Side-chain substitutions in a minibinder against a YlxR family protein

The site on this YlxR family protein from Pseudomonadota poses a mixed chemical problem: nonpolar side chains on helices and strands lie beside loops that offer charges and backbone hydrogen-bonding groups. A 69-residue helical minibinder has to accommodate both. Every structure and binding effect described here is a computational estimate, not a measurement.

Target: MTAIKHVPLRTCAGTGQKHPQSALLRFVNVQGVPTPEVMLGATRAPGRGVYVLPTPEALAAAVKRKAFANRIKTNRPPVGWDEILPFLKNR

Starting binder: GSEEIDEEDEELLNMSEEEFERVMKIKLEFYVLIKMLRNGITDPEIRKRMKDELFEENMKEWRKLKAKR

Backbone model:
């Protein structure tokens, strides 16, 4: 049986569930707009991030919970917000 | 300790190349969707090219960091 190796867990800001940080999309403040980031190593943006499962439902839940406003101090909607609404409304 | 490899990068570097590719493709699919649609880019060939370029960039960085271990 293999326990989780030294793997940093992060809470998805949308669902409240813990995941390896590698499974989550990191959003950082870019000029007041929460913006997703996919780079690693020296090119990764420094500073506080908000981690969200890469799904429309999780992003919408994070917005509803004001996760970006609380964590990275911005009232602006994240990149992708307007684009995911159609996927949510047809259910 | 070395400051060259971040604790968060350690998880990624402990993956097999195949697992890292799978995880990265999932994240890039969503990332490209929201970035390209926001910029009004709907051409599937442009989205695929952006996805492939970001994928190769991340694979290069991943391999570079892995070689340092």
């Amino acid at each position: 049986m293999t326990a989780i190796k030294h793997v940093p867990l992060r809470t998805c800001a949308g669902t409240g569930q813990k995941h390896p940080q590698s499974a989550l999309l990191r959003f950082v403040n870019v000029q007041g707009v929460p913006t997703p980031e996919v780079m690693l190593g020296a090119t990764r943006a420094p500073g506080r991030g908000v981690y969200v499962l890469p799904t429309p439902e999780a992003l919408a839940a994070a917005v509803k919970r004001k996760a970006f406003a609380n964590r990275i101090k911005t009232n602006r909607p994240p990149v992708g917000w307007d684009e995911i609404l159609p996927f949510l409304k047809n259910r | 300790g070395s400051e060259e490899i971040d604790e968060e990068d350690e998880e990624l570097l402990n993956m097999s190349e195949e697992e890292f590719e799978r995880v990265m493709k999932i994240k890039l699919e969503f990332y490209v969707l929201i970035k390209m649609l926001r910029n009004g880019i709907t051409d599937p060939e442009i989205r695929k090219r952006m996805k492939d370029e970001l994928f190769e960039e991340n694979m290069k960085e991943w391999r570079k960091l892995k070689a340092k271990r």

Substitutions are always in the binder. Each mutant is compared with the parent sequence, the highest-ranking design at that point.

1. E61R is predicted to strengthen binding. The glutamate in the binder's third helix rests against target L40; arginine keeps that contact, reaches target M39 and hydrogen-bonds to the L40 backbone. Unlike glutamate, arginine can donate to a backbone carbonyl, which probably explains the gain. This mutant becomes the parent sequence.

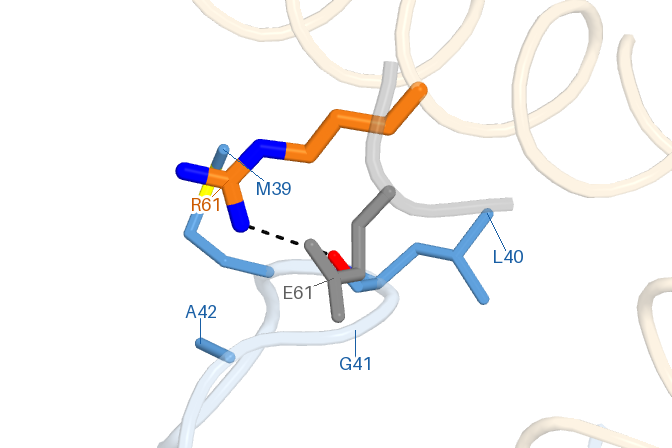
E61R beside target M39, L40, G41 and A42, with the old side chain gray, the new one orange and target residues blue. These views use one predicted model apiece and draw its polar contacts as dashes; only those that persist from model to model count as bonds in the text.

2. F30V with R38G, both in the second helix, ranks higher. Phenylalanine spreads across target L25, P54, T55, P56 and L59, whereas valine meets L25 and L88. Glycine gives up most of the arginine's contact with target V79. Less bulk may let the helix settle better, although neither substitution can be credited alone. Both are carried forward.

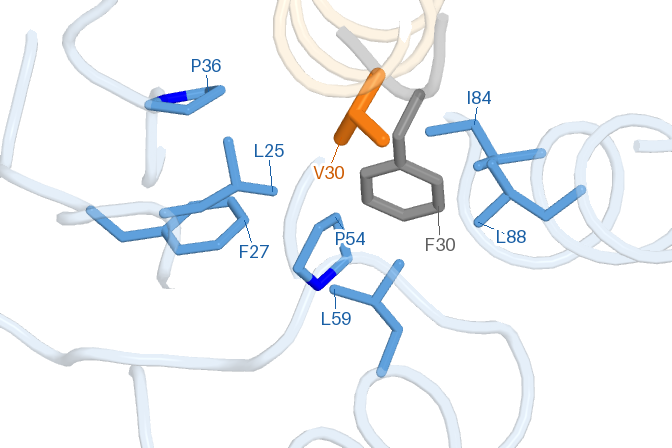
F30V among target L25, P54, L59, I84 and L88.

3. L12N with K35N is predicted to impair binding severely. In the first helix, leucine lies against target S22 and L40, and asparagine retains only L40. Binder K35 has little contact to lose, so putting a polar amide in place of the nonpolar leucine is the likelier cause.

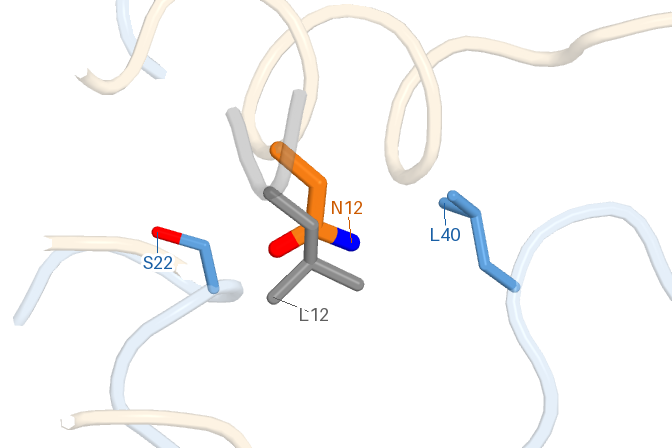
L12N next to target S22 and L40.

4. K48D leaves the ranking essentially unchanged, and the parent sequence stays. Neither residue at this third-helix position engages the target consistently, which presumably makes the charge reversal harmless.

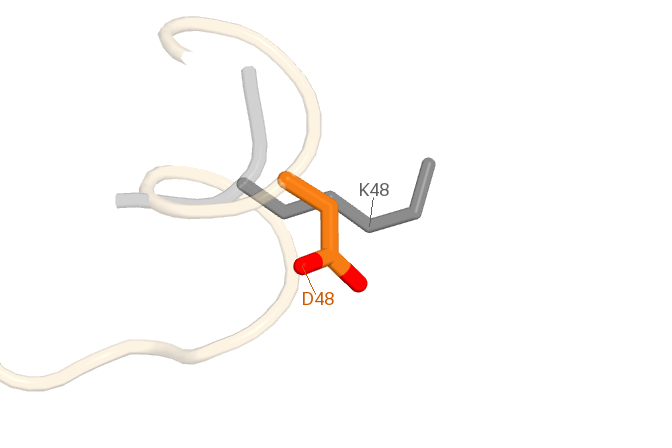
K48D, with no target residue near enough to be drawn.

5. L33V is expected to make little difference and is not adopted. Leucine in the second helix contacts target I84 and F87, while valine contacts G80 and I84. A smaller nonpolar side chain seems to serve about equally well.

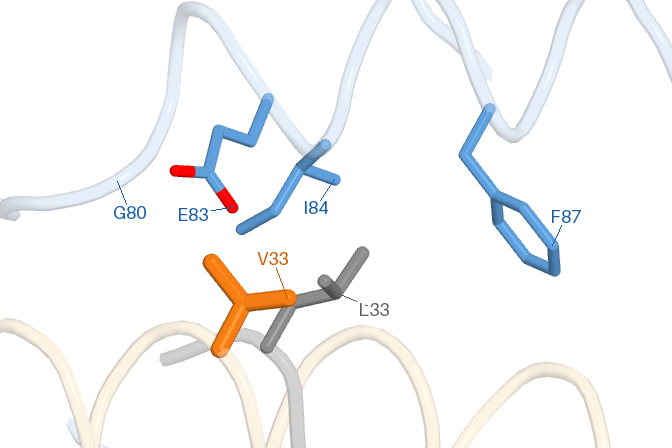
L33V facing target G80, E83, I84 and F87.

6. Together, E11R, L33S and L37M rank far lower. Binder E11 hydrogen-bonds to target Q21 and S22, including the S22 backbone; arginine touches P8 and Q21 but forms none of these bonds. Serine withdraws from target I84 and F87, while methionine keeps the leucine's contacts and adds F87. The lost hydrogen bonds and the small, polar serine are both plausible causes.

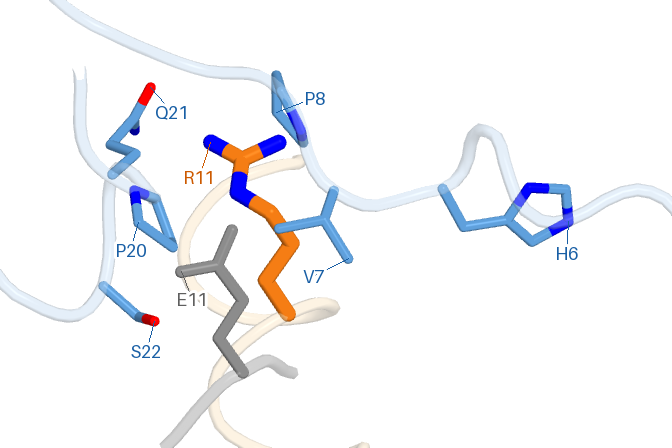
E11R near target V7, P8, Q21 and S22.

7. M15Q with R47A is expected to hurt. Glutamine, in a binder loop, gains a hydrogen bond to target S22, which methionine only grazes. Alanine in the third helix loses the arginine's contact with target F87. That loss may outweigh the new bond, but the two effects are not separated.

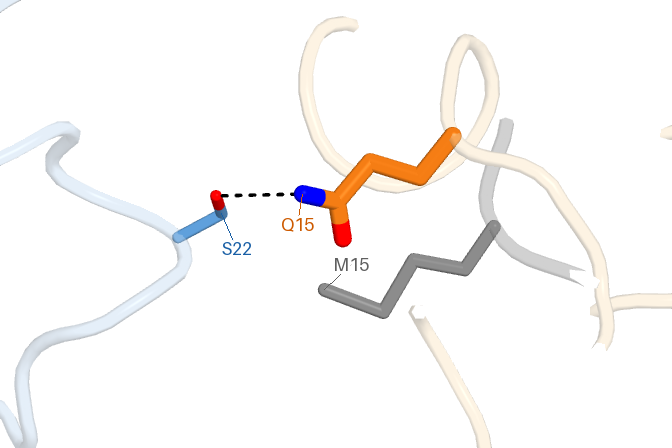
M15Q beside target S22.

8. I26F with L37V is predicted to weaken binding. Isoleucine in the second helix touches target P54, and phenylalanine extends to L25, T55, P56 and L88 as well. Valine keeps target I84 but loses E83. Binder K27 also loses its hydrogen bond to the target L24 backbone, suggesting that the added ring may displace the helix.

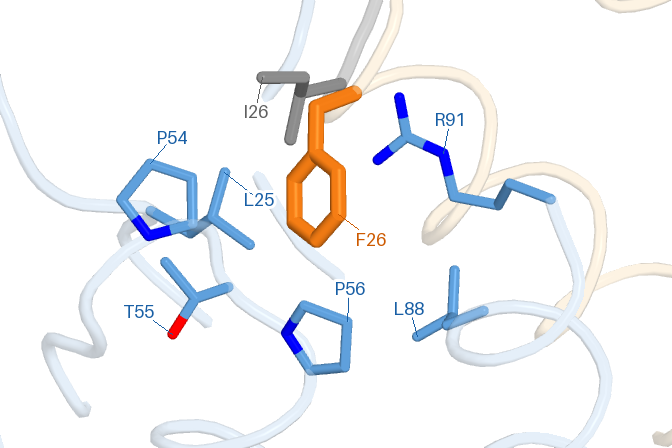
I26F among target L25, P54, T55, P56 and L88.

9. E29D ranks about level with the parent sequence, which is retained. The second-helix glutamate only brushes target L88 and R91, and aspartate brushes R91. Shortening so peripheral a side chain apparently costs little.

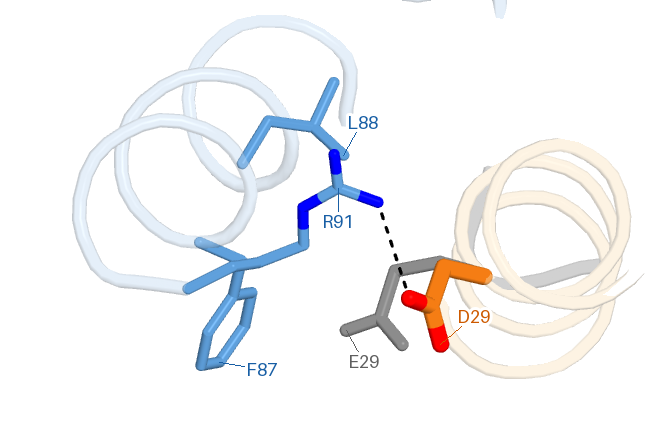
E29D near target F87, L88 and R91.

10. L13F with I34E ranks far lower, and the complex can no longer be modelled reliably. In the parent sequence, binder I34 sits against target P36, W81 and I84, a nonpolar setting where a carboxylate would probably be costly to bury. Binder L13 scarcely meets target L40, but its replacement may also contribute.

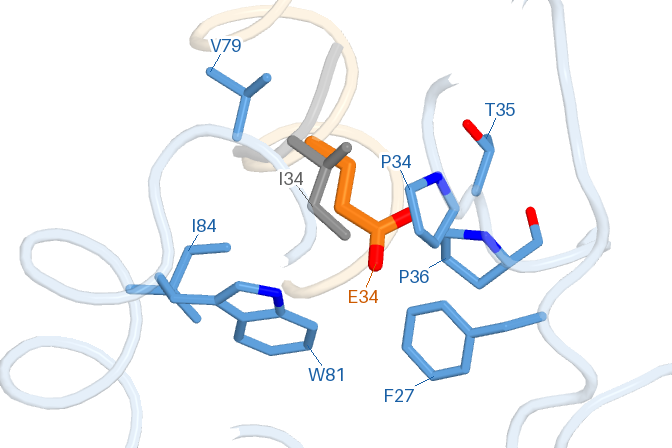
I34E laid onto the parent's pose, near target F27, P36, W81 and I84.

11. The combination of I26A, L33V and L37F is predicted to improve binding. Alanine preserves the contact with target P54, which binder K27 and V30 now also reach. Valine meets target F87 and L88, and phenylalanine exchanges target E83 for V79 and F87 while keeping I84. Since L33V alone is neutral in mutant 5, the gain plausibly comes from a closer approach at position 26, a ring suited to the nonpolar patch at 37, or their interplay. All three enter the parent sequence.

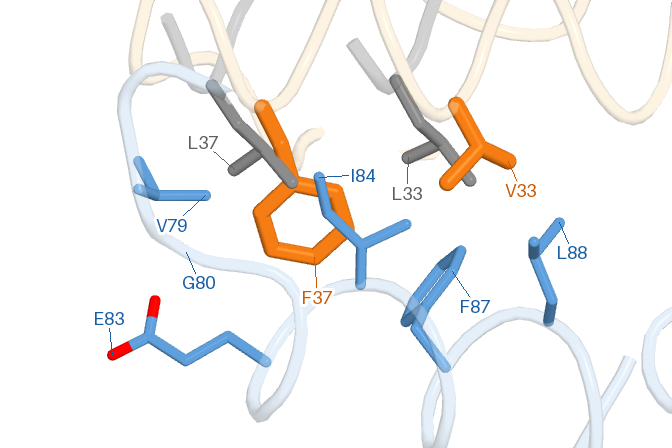
L37F and L33V facing target V79, I84, F87 and L88.

12. K35M has no appreciable effect on the ranking and is not kept. Methionine reaches target T35 and P36, where lysine has no lasting partner, but binder N58 loses a hydrogen bond to the target V38 backbone. The two changes may offset each other.

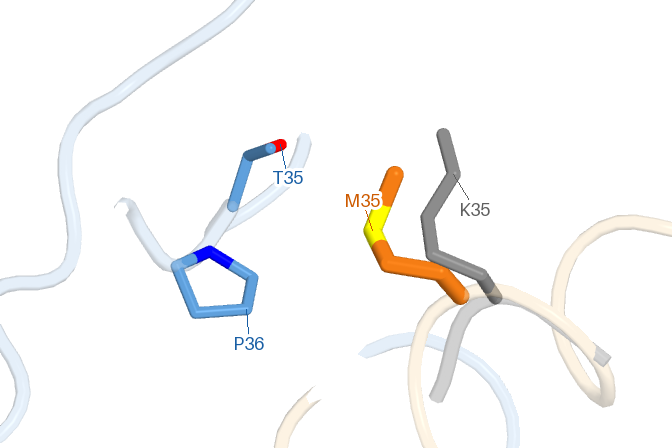
K35M against target T35 and P36.

13. L12Y, K27F and L28I together are expected to hurt greatly, leaving the binder's placement uncertain. In the parent sequence, binder K27 hydrogen-bonds to the backbone of target S22 and L24, which a phenyl ring cannot do. The replaced leucines also matter potentially: L12 contacts target S22 and L40, and L28 contacts target V38. No single cause can be isolated.

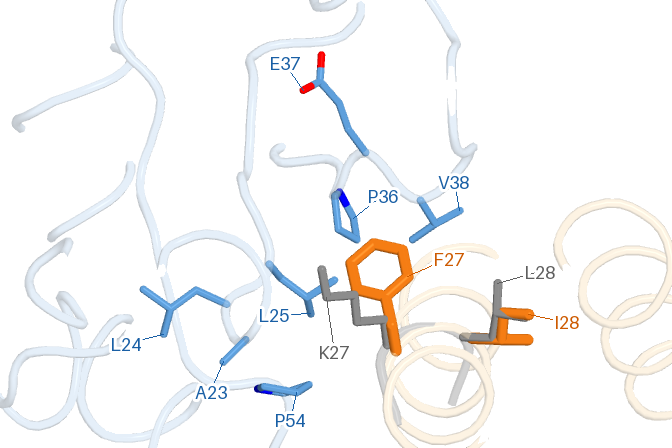
K27F and L28I laid onto the parent's pose, near target L24, L25, V38 and P54.

14. K48D with W62Y is predicted to weaken binding drastically, and no dependable arrangement of the complex emerges. Binder W62, in the third helix, lies against target L40. Because K48D is neutral on an earlier parent, suspicion falls on tyrosine, whose smaller ring may cover that leucine less well.

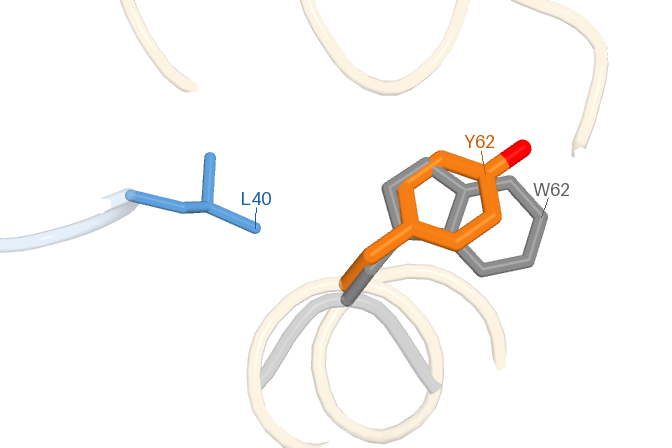
W62Y laid onto the parent's pose, beside target L40.

15. K25R with W62Y also ranks far lower, again without a trustworthy model of the complex. Binder K25 has no persistent target contact, and arginine conserves its charge. The shared W62Y is therefore the probable cause, though it is never tested alone.

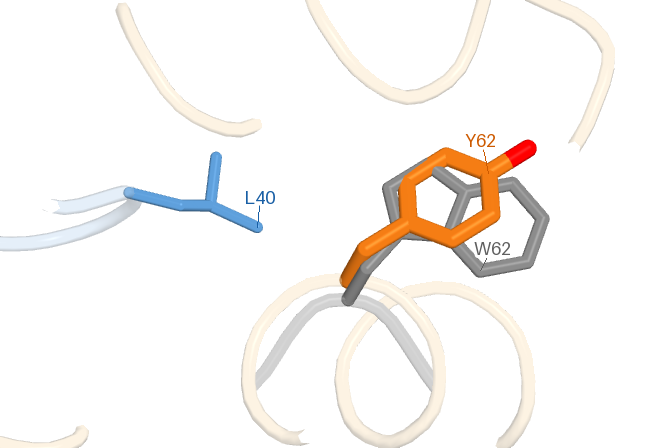
W62Y in this mutant, laid onto the parent's pose near target L40.

16. L13S is predicted to impair binding sharply, with the binder's position unresolved. This first-helix leucine only skims target L40, so its contacts do not explain the result. It may support the binder's own fold through a size and shape that neither serine nor, perhaps, the phenylalanine of mutant 10 supplies.

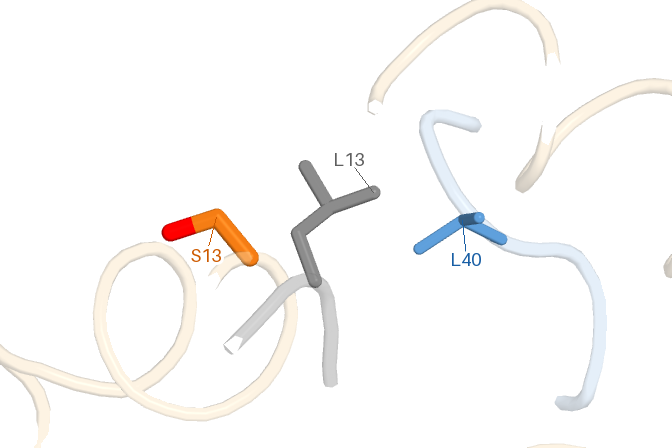
L13S laid onto the parent's pose, near target L40.

17. E11H, V30Y and G38M jointly rank much lower. Histidine keeps a hydrogen bond to target S22 but loses those to Q21 and the S22 backbone. Tyrosine spreads over target P54, T55, P56, L59 and L88, and methionine adds target T35. Binder A26 and K27 lose contact with P54, suggesting that bulk holds the helix away, although the histidine could be equally responsible.

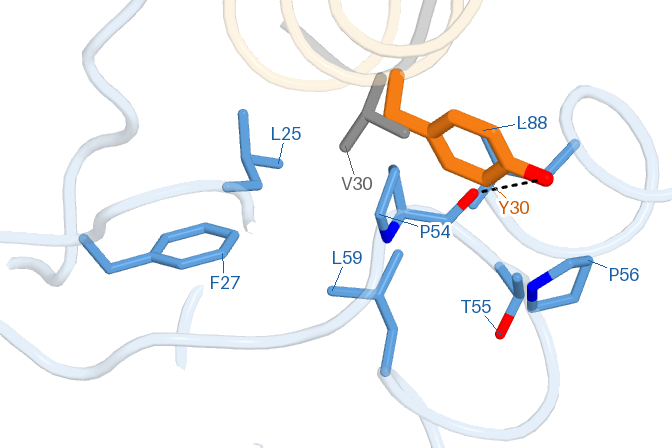
V30Y among target L25, P54, T55, P56, L59 and L88.

The best design overall is mutant 11, which carries I26A, F30V, L33V, L37F, R38G and E61R. It ranks far higher than the starting binder, and its interface is modelled with confidence.

Final binder: GSEEIDEEDEELLNMSEEEFERVMKAKLEVYVVIKMFGNGITDPEIRKRMKDELFEENMKRWRKLKAKR

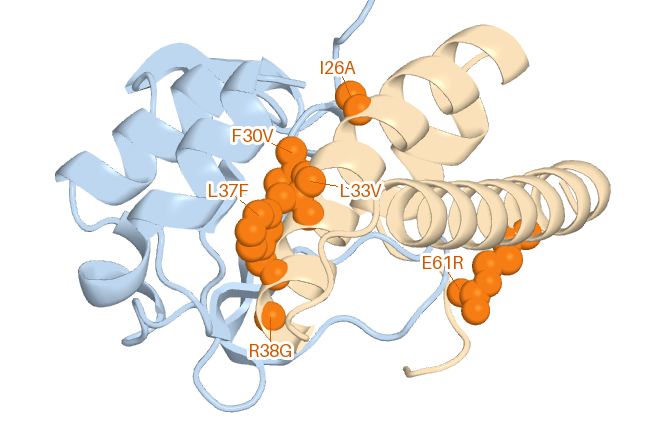
The final complex, with the target pale blue, the binder pale orange and side chains that differ from the start as orange spheres.

The predictions favor a graded nonpolar face on the binder's second helix: small residues at 26 and 30 near target P54, aliphatic ones at 33 and 34, and phenylalanine at 37 against target V79, I84 and F87. Around target L40, they favor leucine at binder positions 12 and 13, tryptophan at 62 and arginine at 61 to bond with the backbone. Binder E11 and K27 supply hydrogen bonds around target S22, while binder D6, E8 and D9 form salt bridges with target R44, though these acids are untested.

Substitutions to avoid, mostly judged from combined mutants, are aromatic rings at binder positions 26 and 30, polar residues at 12, 13, 33 and 34, and replacement of E11, K27 or W62. Positions 29, 35 and 48 tolerate the single changes tried. On this target, predicted binding appears to depend more on close fit and well-placed hydrogen bonds than on how many residues a side chain touches.